User: The target is a PH domain-containing protein from Desulfurococcaceae.

Target sequence: MSSDVEVRKRWVERMVRSAKKYHKICPYFDKKTLNCFIKQMKSSKIVKCDRDGKFDGCPIFNQYLEERFEWYKSTNNPLPMDFRDLTSVF

Starting minibinder: GEEEDEEENREYNRVILEFMRMIQRLKKEAVKKGLSLKEAAKEFKRKMRKEMRELRRRMGGRGSRSLYRRVASRFKFMEEEFLMNYHKARKQ

A model of the two together, with the target as the first chain:
């Protein structure tokens, strides 16, 4: 079967595709403040998005999905099949 | 108007920063106590619910509900980030 790296890549691609079905603007972008909530939580600072809320091809968005993949794997939880199913495991 | 929107955005950012600082303190405390992921999740929910109630009380005027809702909409994301970061910290 595919390697863990290949499985992660395909899963991230699936998440991006499903996210695009539901979102025109990055779901972690705050339109009022222009903040990127992912970067904010990673840095503990107010940080703006530098892509105007465009998540297609965004390295921050993709890296976050890779982190979520590792989170599900390391906690022995099933991988969500759709972006809308990204929820707290607890 | 634009002045009211800017003021709301400044207050939103201030509240988010307060929450981020609290979450960092909670992470350090949970590490010190050696909490399991499940215990840390329970403690996070308890602390965050308390802080959300306090925020609601502070925002209890008729014009304040929008700000509360904006902060509340980020609660699940903050919880997931806390747990992922805590999990990584414990595996060190």
């Amino acid at each position: 079967m595919s390697s863990d790296v290949e499985v992660r890549k395909r899963w991230v691609e699936r998440m991006v595709r499903s996210a695009k079905k539901y979102h025109k603007i990055c779901p972690y972008f705050d339109k009022k403040t222009l903040n990127c909530f992912i970067k904010q939580m990673k840095s503990s600072k107010i940080v703006k998005c530098d892509r105007d809320g465009k998540f297609d091809g965004c390295p921050i968005f993709n890296q976050y999905l890779e982190e979520r993949f590792e989170w599900y794997k390391s906690t022995n939880n099933p991988l969500p099949m759709d972006f809308r199913d990204l929820t707290s495991v607890f | 108007g634009e002045e009211e929107d800017e003021e709301e955005n400044r207050e939103y950012n201030r509240v988010i920063l307060e929450f981020m600082r609290m979450i960092q303190r909670l992470k350090k405390e949970a590490v010190k106590k050696g909490l399991s992921l499940k215990e840390a999740a329970k403690e996070f929910k308890r602390k965050m619910r308390k802080e959300m109630r306090e925020l609601r009380r502070r925002m209890g005027g008729r014009g304040s509900r929008s700000l509360y809702r904006r902060v509340a909409s980020r609660f699940k994301f903050m919880e997931e980030e806390f747990l992922m970061n805590y999990h990584k910290a414990r595996k060190q």

All structures and outcomes here are computed predictions, with no binding measured.

Does Met20→Gln + Phe77→Val + Leu83→Ile in the binder cost us any binding?

Advisor: Yes, predicted binding drops. In helix 3, Phe77 lies against target Tyr28, Phe37, Ile38, Met41 and Tyr64, but the smaller valine reaches only Tyr28 and Phe37. Gln20 shifts to target Gln40, and Ile83 adds target Phe90. Lost hydrophobic packing may be responsible. The starting design remains the parent sequence.

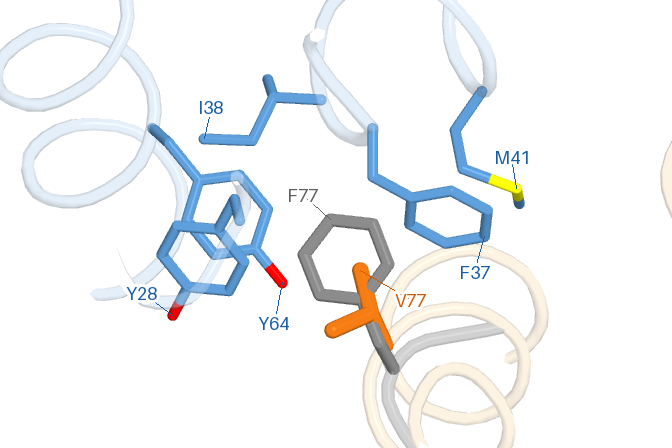
Phe77→Val, with the old side chain gray, the new one orange, and target Tyr28, Phe37, Ile38, Met41 and Tyr64 blue. Dashes in these pictures mark polar contacts in a single prediction; the discussion ignores those that don't recur across predictions.

User: Is the Phe77→Met + Glu79→Met mutant stronger or weaker than the parent sequence?

Advisor: Neither; it is predicted to bind about equally and is not kept. Met77 still covers target Tyr28, Phe37 and Met41, suggesting the aromatic ring is dispensable. Binder position 79 only grazes target Ser88 either way.

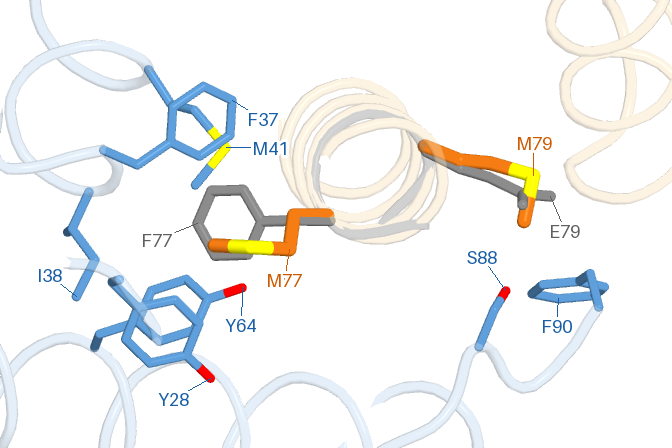
Phe77→Met + Glu79→Met with target Tyr28, Phe37, Met41 and Ser88.

User: What would you anticipate from Gln24→Glu + Arg70→Lys + Phe77→Asn?

Advisor: A large predicted decline. Asn77 leaves the target's Tyr28–Phe37 patch, perhaps being too short and polar to settle there. Lys70 lacks arginine's salt bridge to target Asp30, while Glu24 stays peripheral. The parent sequence stands.

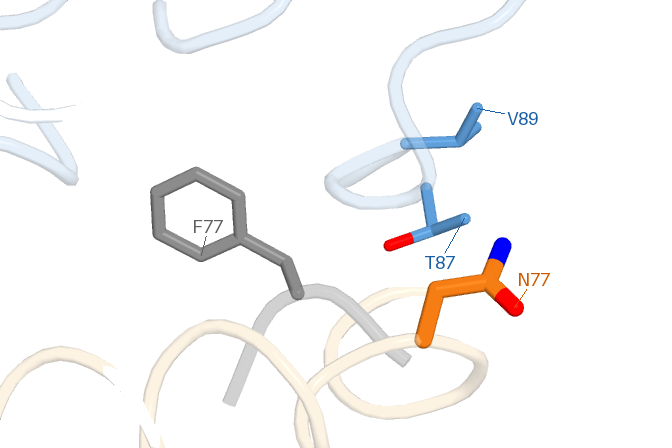
Phe77→Asn with target Thr87 and Val89, the old binder overlaid on the new pose.

User: Does Arg74→Ala + Met78→Arg + Glu80→Ile cost us anything?

Advisor: Yes, modelled binding weakens, so the mutant is dropped. Ala74 loses the hydrogen bond to the backbone of target Pro27. Ile80 gives up a salt bridge to target Arg68 and hydrogen bonds to target Trp71 and Ser88. Arg78 puts charge against the target's hydrophobic Phe37 and Met41. Any of these could contribute.

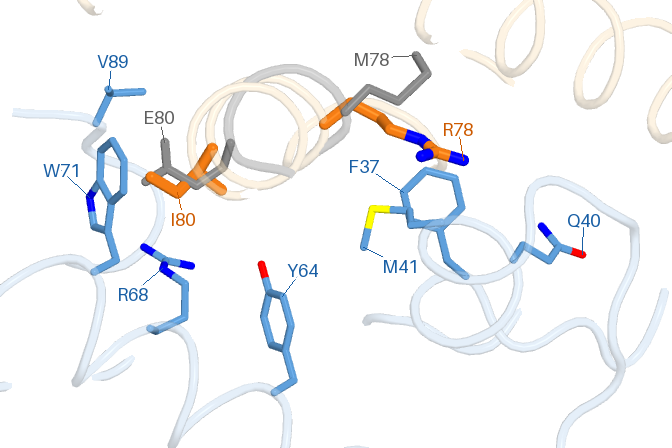
Glu80→Ile + Met78→Arg with target Phe37, Met41, Arg68 and Trp71.

User: Which describes Arg74→Gln + His87→Leu, stronger or weaker?

Advisor: Neither; computed binding is similar, and the parent sequence stays. Gln74 preserves the hydrogen bond to target Pro27 and contact with target Phe37, which may be enough here. Leu87 still rests on target Trp71 but cannot hydrogen-bond to target Ser74.

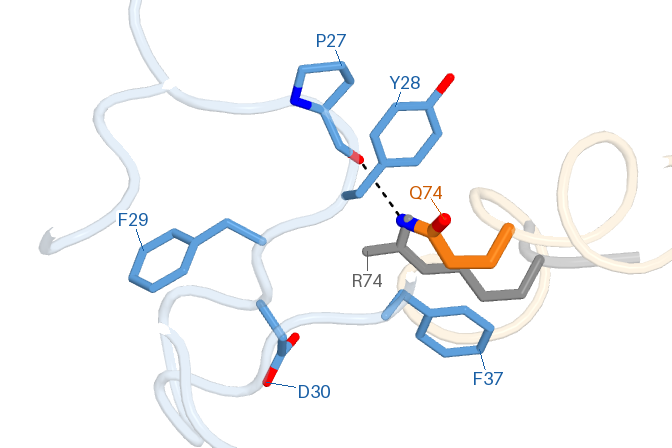
Arg74→Gln with target Pro27, Asp30 and Phe37.

User: What would you expect from Asn13→Leu + Phe77→Met + Lys88→Tyr?

Advisor: A decline in predicted binding, so none is kept. Leu13, in helix 1, loses the hydrogen bond to target Asn35. Tyr88 trades a salt bridge with target Glu67 for a hydrogen bond to target Ser74. Met77 retains phenylalanine's partners, making those polar losses the likelier cause.

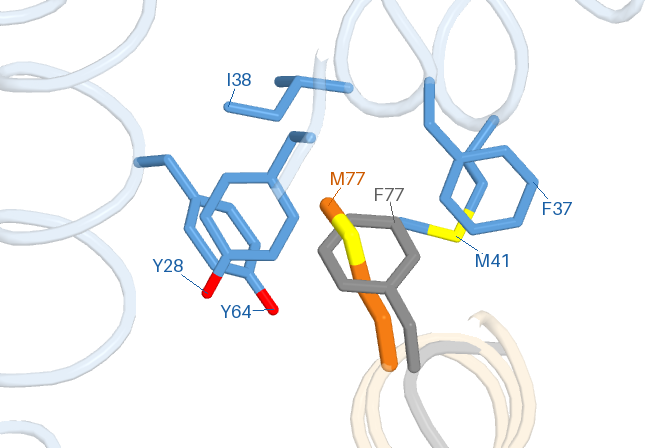
Phe77→Met with target Tyr28, Phe37, Ile38, Met41 and Tyr64.

User: Is there a binding cost to Ile23→Val + Leu83→Pro?

Advisor: No, predicted binding holds, though the parent sequence stays. Ile23 only brushes target Met41, so valine has little to lose. Pro83 keeps target Trp71 and adds target Ser88. Proline usually strains a helix, but seems tolerated here.

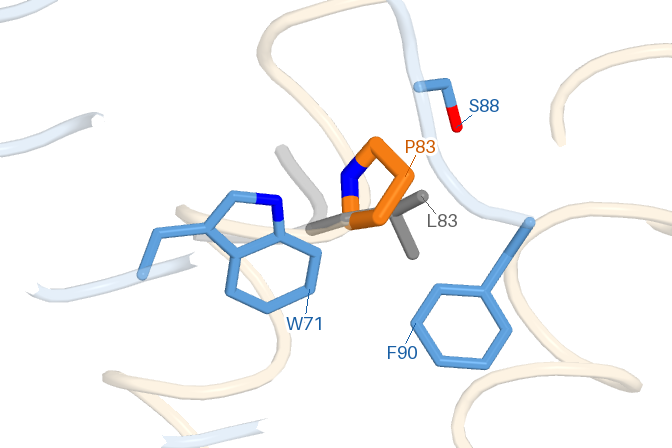
Leu83→Pro with target Trp71, Ser88 and Phe90.

User: Does Ser66→Gly + Phe77→Leu make a stronger binder or a weaker one?

Advisor: Neither in the model, so it is set aside. Gly66 gives up only a marginal contact with target Lys32. Leu77 holds target Tyr28, Phe37 and Met41, again suggesting that a nonaromatic side chain can serve.

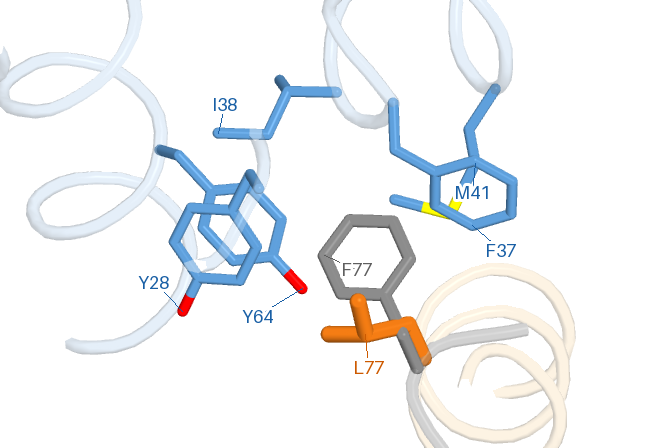
Phe77→Leu with target Tyr28, Phe37 and Met41.

User: How would Leu37→Arg + Phe77→Met + Met78→Lys turn out?

Advisor: Predicted binding falls sharply, and the parent sequence stands. Arg37, in helix 2, loses leucine's packing against target Phe90. Lys78 swaps target Met41 for Phe90, and Met77 disengages. Since Met77 is tolerated in another mutant, the new charges at hydrophobic contacts are the likelier problem.

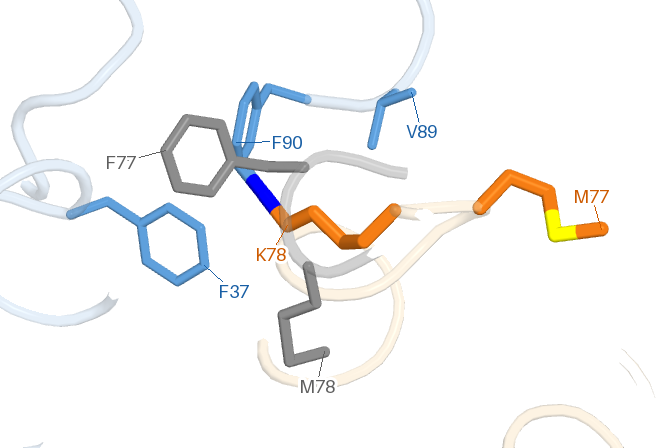
Phe77→Met + Met78→Lys with target Phe37, Val89 and Phe90, the old binder overlaid on the new pose.

User: Does Ile23→Tyr + Gln24→Phe + Phe77→Met cost us binding?

Advisor: Yes, a great deal in the prediction, so it is discarded. Formerly peripheral, binder positions 23 and 24 both reach target Phe90, and Phe24 also takes up target Phe37, Gln40 and Met41. Met77 moves to target Thr87. The new rings may encourage a different, poorer docking.

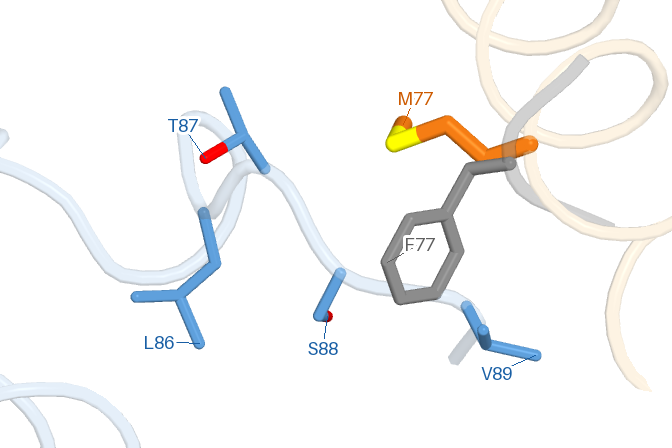
Phe77→Met with target Leu86, Thr87, Ser88 and Val89, the old binder overlaid on the new pose.

User: Is Met20→Lys + Glu80→Arg stronger or weaker than the parent sequence?

Advisor: Neither; modelled binding is comparable, and it is not adopted. Lys20 keeps target Met41 and hydrogen-bonds to target Ser43. Arg80 loses the salt bridge to target Arg68 but bonds to the backbone of target Leu86. These new contacts may offset the charge reversal.

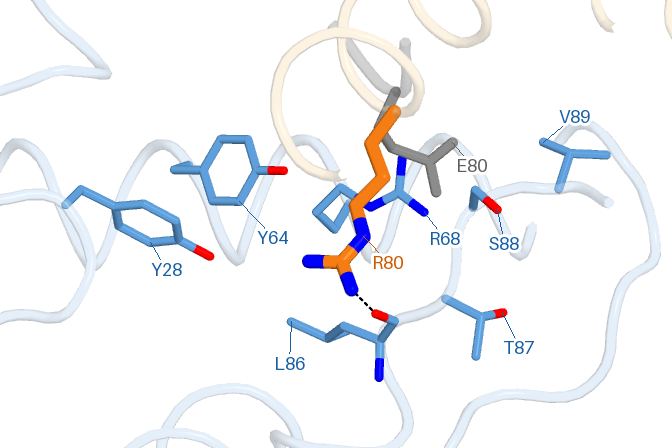
Glu80→Arg with target Arg68, Leu86 and Thr87.

User: What would you anticipate from Lys45→Arg + Arg70→Asn + Lys91→Leu?

Advisor: Essentially no predicted difference, so the parent sequence stays. Arg45 keeps the hydrogen bond to the backbone of target Phe90, and Leu91 remains off the interface. Asn70 loses the salt bridge to target Asp30 but also removes a positive charge near target Lys32. Binder Tyr12 now hydrogen-bonds to that aspartate, possibly compensating.

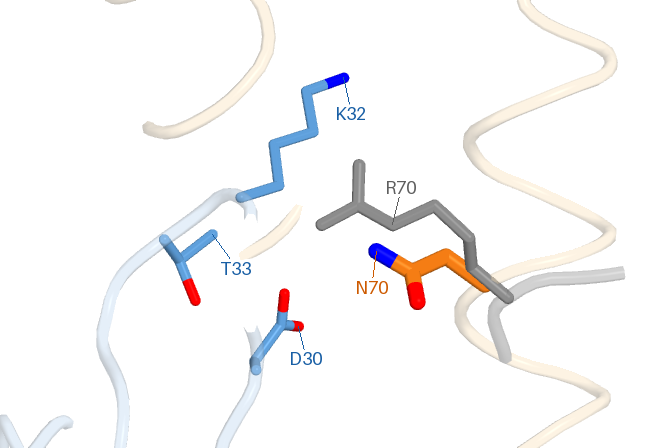
Arg70→Asn with target Asp30, Lys32 and Thr33.

User: Is any binding lost with Asn13→Tyr + Leu37→Lys + Leu83→Thr?

Advisor: Yes, the predicted loss is large, and the mutant is dropped. The original residues touch target Asn35, Ile46, Phe90 and Trp71. The model cannot place this mutant reliably, so its contacts offer no explanation.

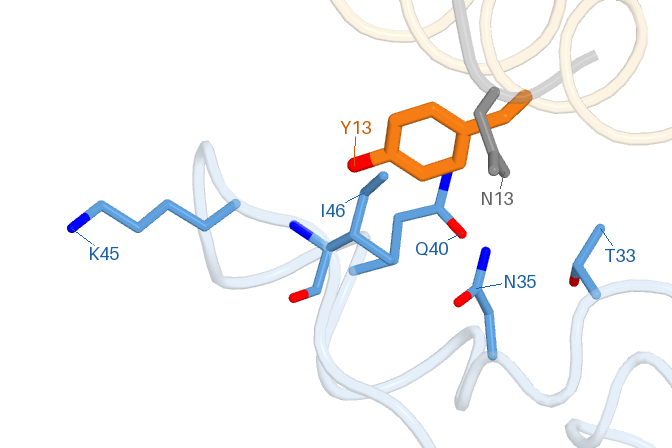
Asn13→Tyr with target Thr33, Asn35 and Ile46.

User: Which better describes Tyr12→Asn + Met84→Leu, stronger or weaker?

Advisor: Much weaker, as modelled, so neither is kept. Asn12 scarcely reaches target Thr33, where tyrosine rests. Leu84 keeps target Glu67 but loses target Arg68 and Trp71, and binder Glu80 loses its salt bridge. Reach may matter at either position.

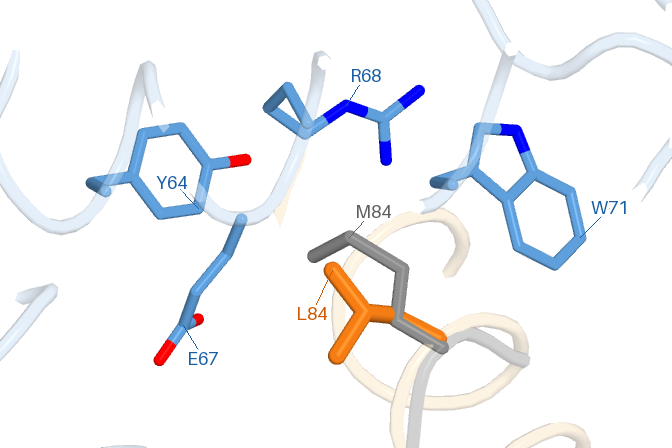
Met84→Leu with target Glu67, Arg68 and Trp71.

User: What would you expect from Leu17→Ile + Phe77→Gln?

Advisor: A predicted improvement, making this the new parent sequence. Gln77 touches less of the hydrophobic patch but retains target Tyr28 and Phe37 and adds a hydrogen bond to the backbone of target Pro27. Longer than asparagine, it may be able to pack and bond at once. Ile17 keeps target Ile46 while losing target Lys45, and binder Arg74 gains a salt bridge to target Asp30. Neither change can be credited alone.

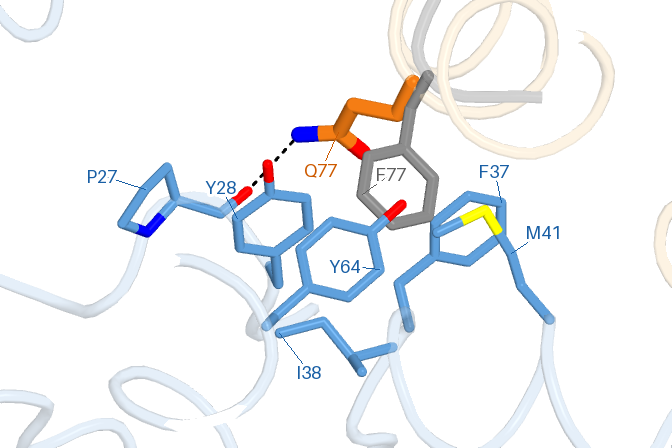
Phe77→Gln with target Pro27, Tyr28 and Phe37.

User: Does Met20→Leu + Gln24→Glu + Glu80→Asp cost that parent sequence anything?

Advisor: No, it gains predicted binding, and all three carry forward. Leu20 keeps target Met41 and Ser44 and adds target Gln40. The shorter Asp80 leaves target Thr87, retains the salt bridge to target Arg68 and gains a hydrogen bond to the backbone of target Ser88. Glu24 has no lasting contact, so a closer fit at the other two positions seems the likelier reason.

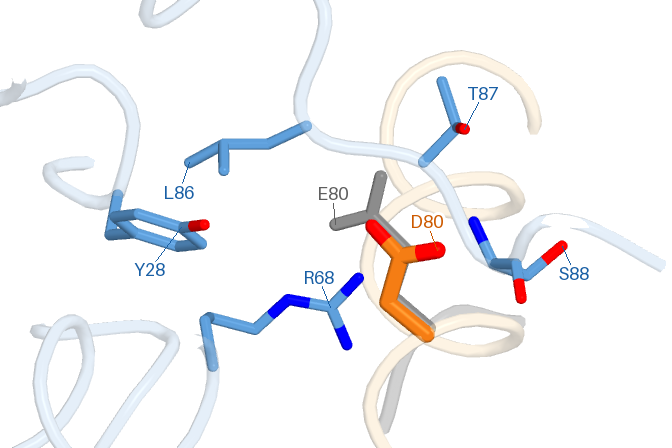
Glu80→Asp with target Arg68, Thr87 and Ser88.

User: Which design is best overall?

Advisor: The one carrying Leu17→Ile + Met20→Leu + Gln24→Glu + Phe77→Gln + Glu80→Asp, predicted to bind far better than the start.

Its sequence: GEEEDEEENREYNRVIIEFLRMIERLKKEAVKKGLSLKEAAKEFKRKMRKEMRELRRRMGGRGSRSLYRRVASRFKQMEDEFLMNYHKARKQ

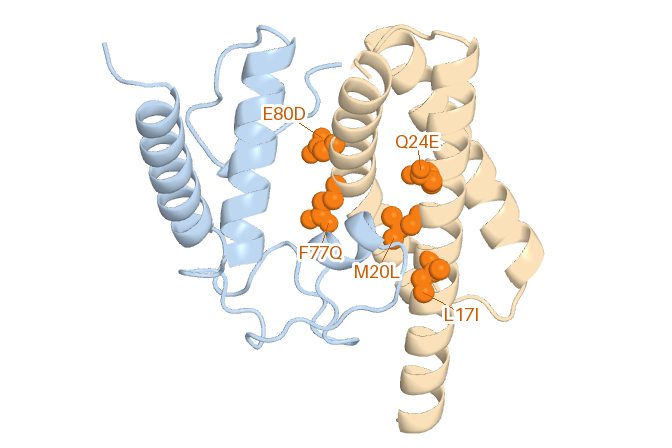
The final complex, with the target pale blue, the binder pale orange and the changed side chains as orange spheres.

User: What does this target want from a binder?

Advisor: The predictions favor hydrophobic packing edged with polar bonds, though grouped changes leave individual preferences uncertain.

In binder helix 3, they favor a side chain at 77 that reaches target Tyr28 and Phe37, with glutamine also bonding to the backbone. Asp80 pairs with target Arg68, although an acid is not essential. A hydrogen-bond donor suits binder position 74, and methionine suits 78 and 84.

In helix 1, they favor Tyr12 against target Thr33, Asn13 bonding to target Asn35, and aliphatic residues at 17 and 20 along the target's Gln40–Ile46 stretch. In helix 2, Leu37 covers target Phe90.

The predictions argue against combinations that put positive charge at binder 37 or 78, aromatic rings at 23 and 24, valine or asparagine at 77, or shorter side chains at 12 and 84.